# Shaping a minibinder against CodY

Our target is CodY, a GTP-sensing transcriptional repressor from Bacillota. The site is a mostly helical surface that brings together residues from near both ends of the chain shown here.

The target sequence: MVQIAFSTLSYSELEAIINIIGALEGNEGLLVASKIADQAGITRSVIVNALRKFESAGLIETRSLGMKGTYIKVLNEYLLEELKKKK

The starting binder, 94 residues long: SSEESKRLVKYYLKKALKAKTVEEFRQAEILVLVYIGKDVAEIAKRLLKRGRKLDKEIALQFARFILRVFGGKLSKREKKYFEKVAKELERELQ

Predicted complex (target, then binder):
């Protein structure tokens, strides 16, 4: 499951996930997709697609809070550590 | 674990370097990128060289990704290498 989810990522989607996870202070937090997109130079749609793929694979949990942003909880601590190392 | 990550990098790097289609290459390459921790410049150069033979657009995207995401693990000389190759690919794709 995990390897299948990662093997279908674009480079931009992988970069998006690395930036999102790197922005978390722990294993969860509230993120604003437009802010991440601006800072990383990645479109909002790439971020949304990356989150969808990770959530479908059971690696994260997401909940939209509308204008406040997206709540994200990382469910796989091994991947949290590996991806945080990229930044 | 670090040893598990090293084993996965070795396995998928081998698969990527043997791949005959861009789809096969990309699948293995992404997994290398997920687990890579050491020898980033060396491994990325090998992946770029192979990927460039299969698909120049994919190779350009890869070079840009390495610079943006792994730039902090690259020397100035190594960054210049990826920048140079990216510029070459941009010209070839115009």
């Amino acid at each position: 499951m995990v390897q299948i989810a990662f093997s279908t990522l674009s480079y931009s989607e992988l970069e998006a996930i690395i930036n999102i996870i790197g922005a978390l202070e722990g294993n969860e937090g509230l993120l604003v997709a437009s802010k991440i997109a601006d800072q990383a130079g990645i479109t909002r749609s790439v971020i949304v697609n990356a989150l969808r793929k990770f959530e479908s694979a059971g690696l994260i949990e997401t909940r939209s809070l509308g204008m406040k942003g997206t709540y994200i909880k990382v469910l796989n601590e091994y991947l949290l550590e590996e991806l945080k190392k990229k930044k | 674990s670090s040893e598990e990550s090293k084993r996965l990098v070795k396995y998928y790097l081998k698969k990527a370097l043997k791949a005959k289609t861009v789809e096969e290459f990309r699948q293995a390459e992404i997994l290398v990128l997920v687990y890579i921790g050491k020898d980033v410049a060396e491994i990325a150069k090998r992946l770029l060289k192979r990927g460039r033979k299969l698909d120049k657009e994919i190779a350009l995207q890869f070079a840009r990704f390495i610079l943006r995401v792994f730039g902090g693990k690259l020397s100035k000389r190594e960054k210049k290498y990826f920048e140079k190759v990216a510029k070459e690919l941009e010209r070839e794709l115009q």

Every structure and outcome here is computed, not measured: a model predicts each interface and scores it.

The binder meets the site mainly through helices 2 and 4, which cover target F6, Y11, L14 and E15, while helix 1 reaches target Y78 and E82. Each mutant is made from the best design so far, the baseline, and every change is in the binder.

## 1. F70->I

We begin on helix 4, where F70 rests against target K86. With isoleucine there, the mutant is far inferior by the score, and the model cannot place it confidently. A flat ring may cover the lysine's hydrocarbon stem in a way that a short, branched side chain cannot.

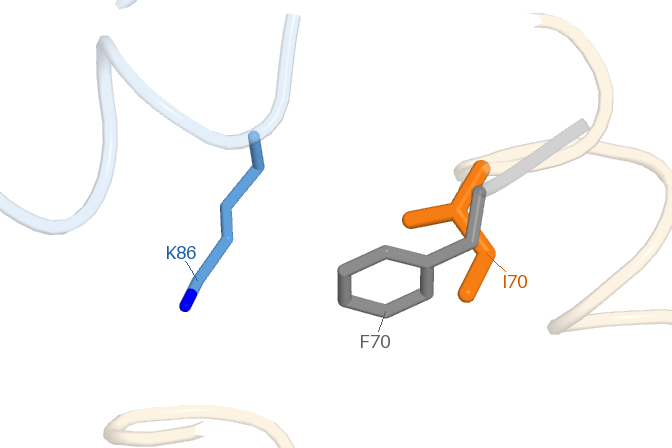
F70->I near target K86, overlaid on the baseline pose, with the old side chain gray, the new one orange and the target's residues blue. In every panel, a dashed line is a polar contact in that particular model; a bond that most other predictions lack is treated as absent in the text.

## 2. F62->M

F62, also on helix 4, is among the residues surrounding target Y11. Methionine proves far inferior by the score, with no reliable pose. It is still hydrophobic, so the loss suggests that the ring's shape and rigidity matter beside the tyrosine.

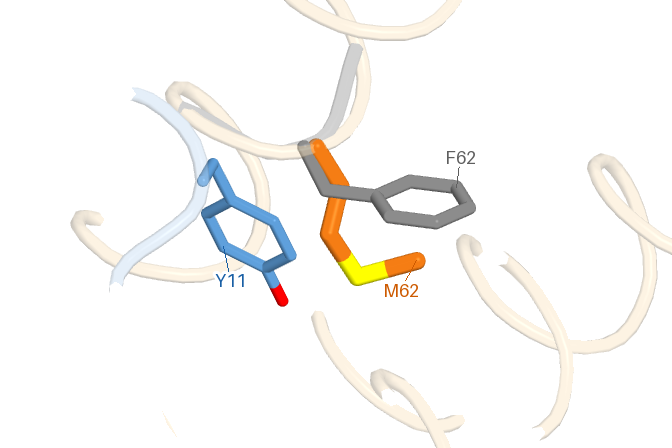
F62->M beside target Y11, overlaid on the baseline pose.

## 3. S1->Y + L31->E

S1, at the binder's tip, only grazes target Y78 and E82, while L31 on helix 2 lies against target Q3 and F6. By the score, this pair is far inferior, and its placement is uncertain. A charge against target F6 is a plausible cost, though neither change is tested alone.

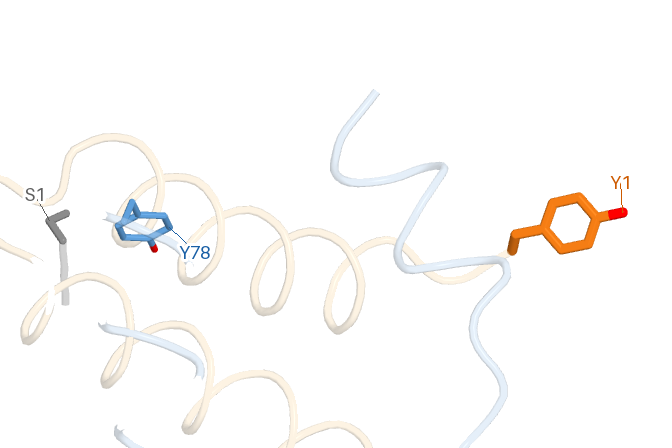
S1->Y near target Y78, superimposed on the baseline pose.

## 4. S5->D + F65->V

S5 on helix 1 hydrogen-bonds to target Y78 and E82, and F65 on helix 4 spans target Y11, L14 and E15. The result is far inferior by the score and yields no dependable complex. Aspartate could repel target E82, and valine could leave a hollow where the ring sat. Either might be responsible.

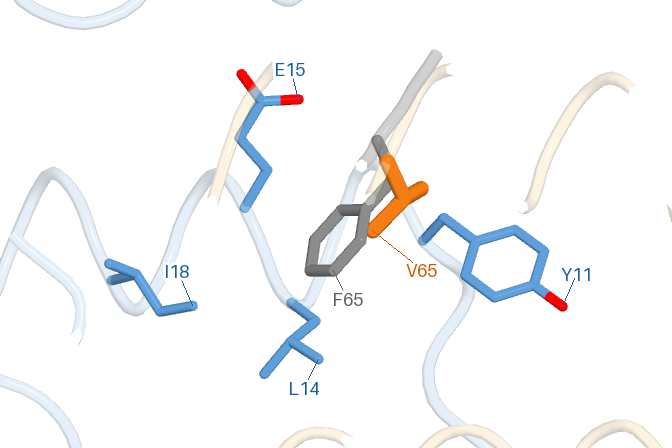
F65->V with target Y11, L14, E15 and I18, overlaid on the baseline pose.

## 5. I36->V

I36 sits in the loop after helix 2, where its backbone hydrogen-bonds to target K86. Trimming it to valine gives a mutant far inferior by the score, without a trustworthy pose. The contacts do not explain this, since valine offers the same backbone.

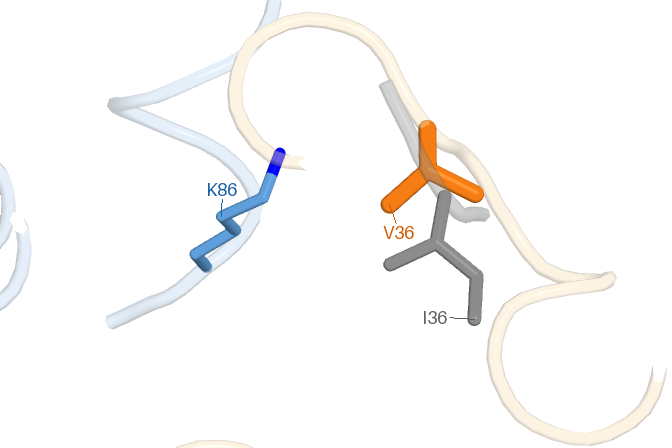
I36->V beside target K86.

## 6. F65->L

Here F65 changes alone, so leucine takes its place against target Y11, L14 and E15. This is far inferior by the score, and the docking is unresolved. Leucine suits a helix and is hydrophobic, so the missing ingredient is probably the breadth of the aromatic ring.

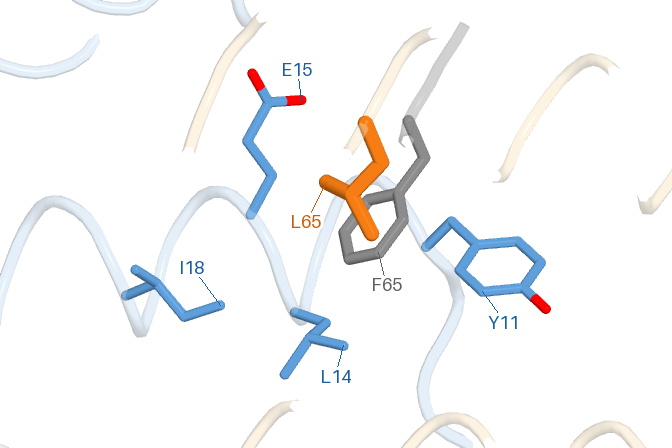
F65->L with target Y11, L14, E15 and I18.

## 7. L8->F + I30->P

L8 on helix 1 just brushes target Q3, whereas I30 on helix 2 presses against target F6 and Y11. Together the changes are far inferior by the score, leaving no convincing pose. Proline lacks the amide hydrogen a helix needs and may distort helix 2, although the added bulk at position 8 could contribute.

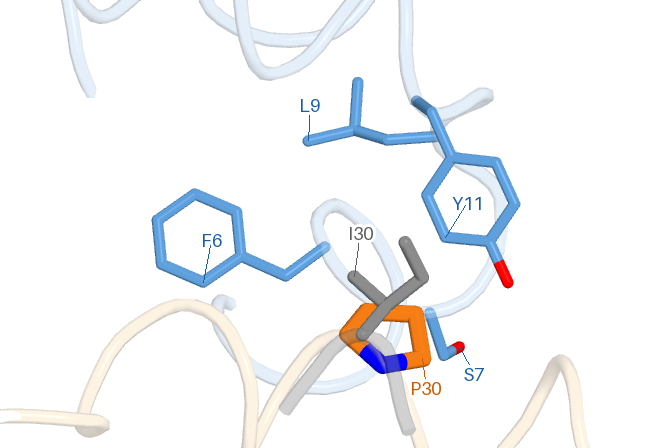
I30->P with target F6, S7, L9 and Y11, superimposed on the baseline pose.

## 8. F70->V

Now valine replaces F70, the ring lying along target K86. By the score it is far inferior, and no arrangement is predicted with confidence. Valine and isoleucine both branch close to the backbone, so both may lack reach and sit less comfortably in helix 4.

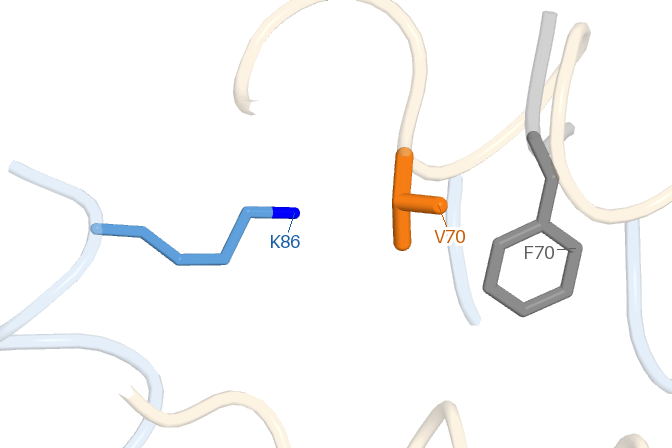
F70->V next to target K86.

## 9. G51->A

G51 lies in helix 3 and has no lasting contact with the target. The alanine mutant is superior by the score and becomes the baseline.

A51 stays clear of the target too, but contacts shift elsewhere. Binder S1 and S5 gain backbone hydrogen bonds to target Y78, binder R68 gains a hydrogen bond to the backbone of target A40, and binder V34 loses its packing against target L14. Alanine favors a helix more than glycine does, so it may steady the fold and help indirectly.

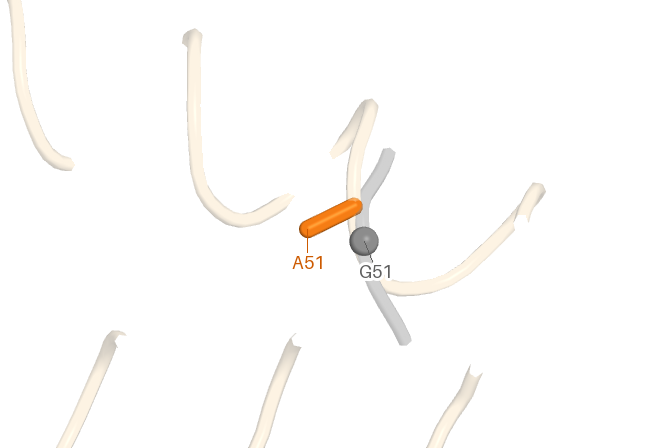
G51->A, with no target residue close enough to draw.

## 10. R68->L

R68 on helix 4 leans on target E15, forms a salt bridge with it, and hydrogen-bonds to the backbone of target A40 and G41. Leucine is far inferior to the new baseline by the score, with no secure placement. It can supply neither the charge nor the hydrogen bonds, which likely accounts for the drop.

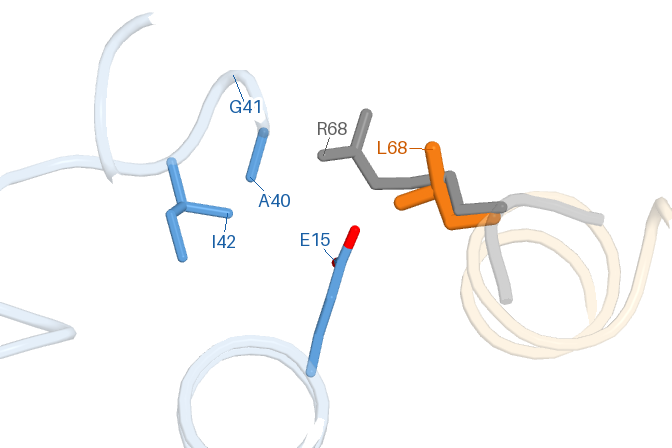
R68->L with target E15, A40, G41 and I42, overlaid on the baseline pose.

## 11. E29->K + I36->Q

E29 on helix 2 both touches and hydrogen-bonds to target Y11, while the backbone of binder I36 bonds to target K86. This combination comes out far inferior by the score, and its contacts cannot be read reliably. Reversing the charge beside the tyrosine may disturb that pocket, but we cannot separate this from the loop change.

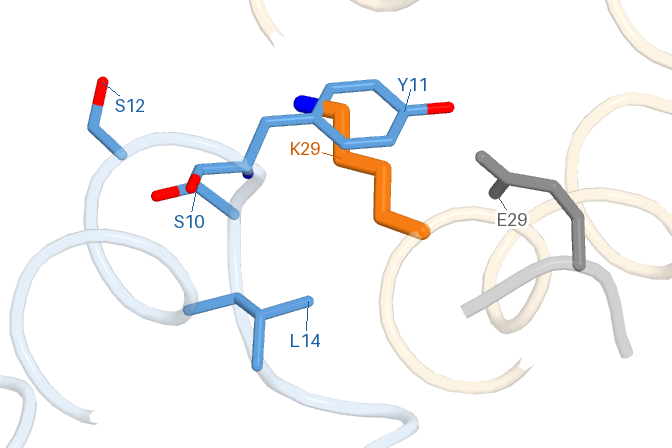
E29->K with target S10, Y11, S12 and L14, superimposed on the baseline pose.

## 12. I30->V + F65->T

In this baseline, I30 contacts target F6 and L14, and F65 covers target Y11, L14 and E15. Shrinking both makes the mutant far inferior by the score, with no settled pose. Lost hydrophobic packing is the likely reason. That fits the other F65 mutants, though it leaves the effect of valine at position 30 unknown.

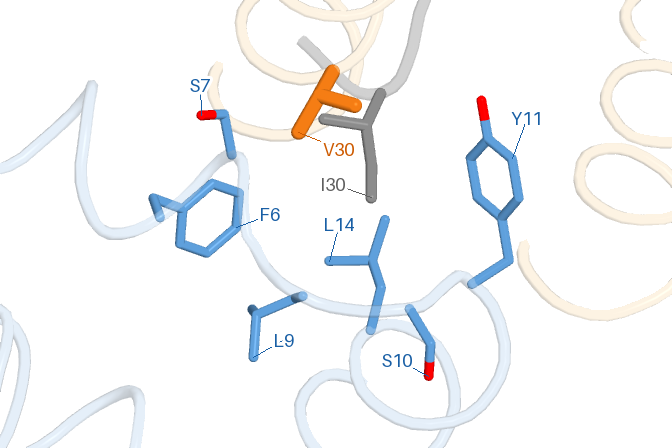
I30->V among target F6, S7, L9, S10, Y11 and L14.

## 13. E23->D

E23 on helix 2 makes no consistent target contact. With aspartate, the design is about level by the score, so the baseline stays. D23 also sits away from the target, and keeping the charge while shortening the side chain apparently matters little.

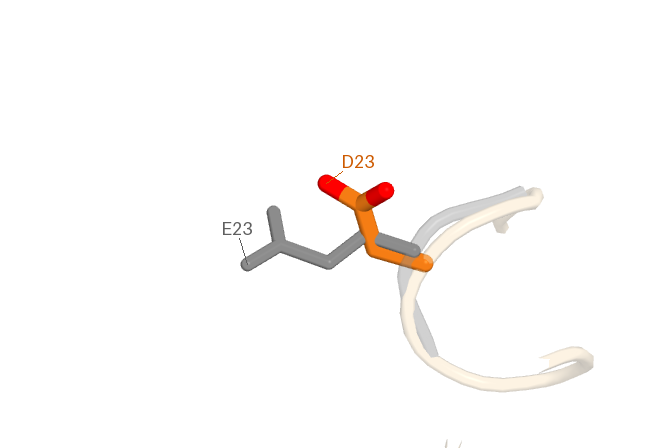
E23->D, with no target residue within drawing range.

## 14. S5->N + R68->E

S5 hydrogen-bonds to target Y78 and E82, and R68 engages target E15 and the backbone of target A40 and G41. The double mutant is far inferior by the score, and the model finds no clear fit. Glutamate would face target E15 with a like charge, a reasonable suspect given mutant 10, but asparagine may also fit poorly in the serine's place.

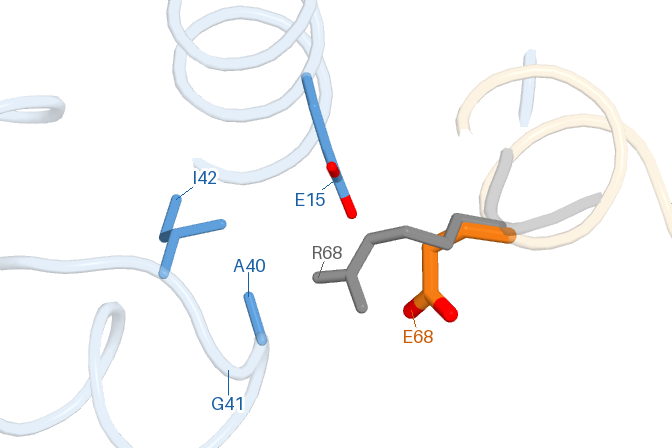
R68->E with target E15, A40, G41 and I42, overlaid on the baseline pose.

## 15. V69->Y

V69 on helix 4 sits against target E15. Tyrosine here is far inferior by the score, and the binder's position becomes uncertain. The large ring may simply crowd a space that suits a compact side chain.

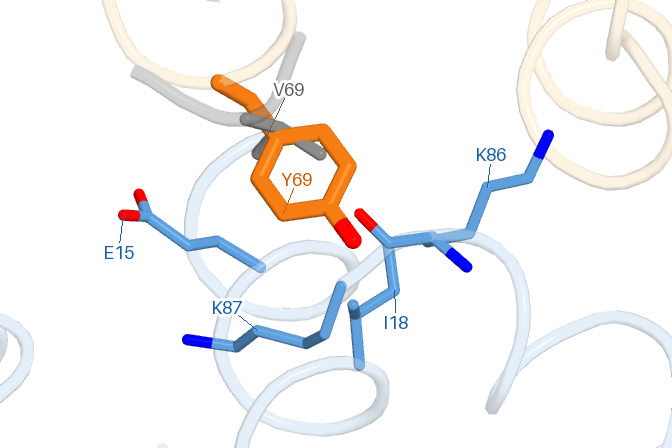
V69->Y with target E15, I18, K86 and K87.

## 16. E23->D + E29->T

Both changes fall on helix 2, where E23 has no regular target partner and E29 lies against target Y11 and hydrogen-bonds to it. By the score this mutant is superior, and both changes join G51->A in the baseline.

T29 keeps the packing and the hydrogen bond with target Y11, while D23 remains out of contact. Binder R26 gains a hydrogen bond to the backbone of target S7, and binder V34 regains target L14. Because E23->D alone makes little difference, threonine is the likelier cause, though the two could cooperate. Its compact, uncharged side chain may let helix 2 settle more snugly.

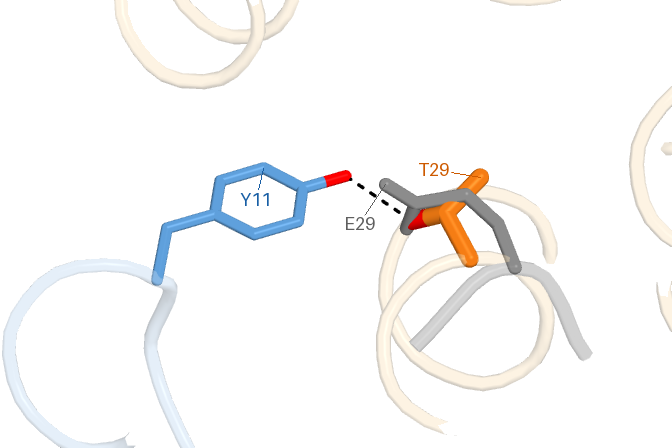
E29->T beside target Y11.

## 17. L33->F

L33 on helix 2 nestles against target Y11 and L14, and its backbone hydrogen-bonds to target K86. Phenylalanine turns out far inferior by the score.

F33 only skims target L14. Binder R26 also loses its bond to the backbone of target S7, and binder F65 comes away from target E15. The bigger side chain makes less contact, which suggests that it wedges the surfaces apart.

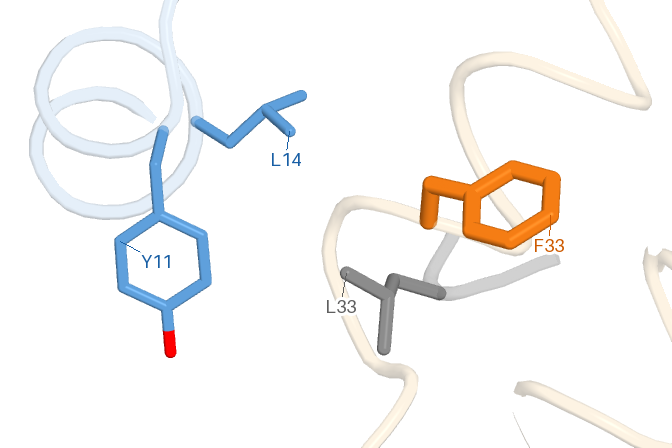
L33->F with target Y11 and L14.

## 18. I36->V

The change from mutant 5 returns on the current baseline, where the backbone of I36 still bonds to target K86. This time it is roughly equal by the score, and it is not carried forward. V36 preserves the backbone bond. The intervening changes may have made the interface more tolerant, a reminder that a change's effect can depend on its background.

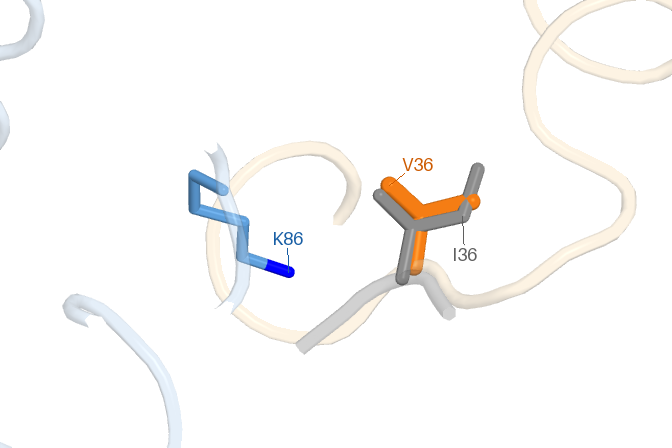
I36->V near target K86.

## What the predictions favor

The best design is mutant 16, carrying E23->D + E29->T + G51->A. It is far superior to the start by the score, and its interface is predicted with confidence.

Its sequence: SSEESKRLVKYYLKKALKAKTVDEFRQATILVLVYIGKDVAEIAKRLLKRARKLDKEIALQFARFILRVFGGKLSKREKKYFEKVAKELERELQ

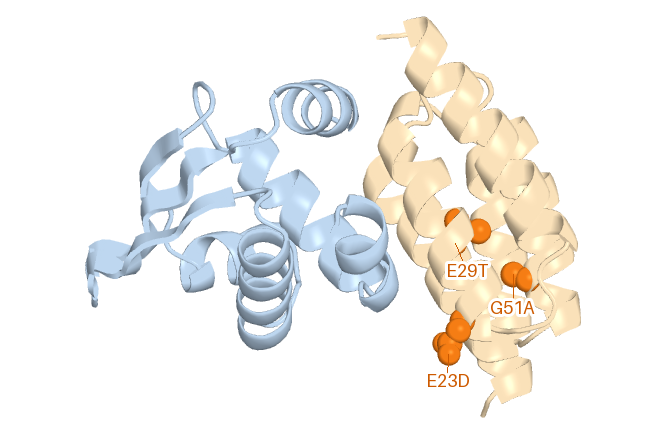
The final complex, with the target pale blue, the binder pale orange and the side chains that differ from the start as orange spheres.

The predictions favor a closely fitted hydrophobic surface around target Y11 and neighboring F6 and L14. On binder helix 2, that means aliphatic side chains at I30, L31, L33 and V34, with a small hydrogen-bonding residue, threonine, at position 29. On helix 4, it means aromatic rings at F62 and F65, compact V69 against target E15, and F70 along target K86.

Polar contacts frame this patch. The predictions favor arginine at binder position 68, pairing with target E15 and reaching the backbone of target A40 and G41. The best design also keeps binder S5 bonded to target Y78 and E82, binder R26 bonded to the backbone of target S7 and L9, and the backbone around the end of helix 2 bonded to target K86. Away from the interface, alanine is preferred to glycine at binder position 51.

The clearest things to avoid in the binder are replacing the rings at 62, 65 and 70, removing the arginine at 68, and putting large rings at 33 or 69. Proline at 30, an acid at 5 or 31, and lysine at 29 also look unfavorable, although each appears only alongside another change.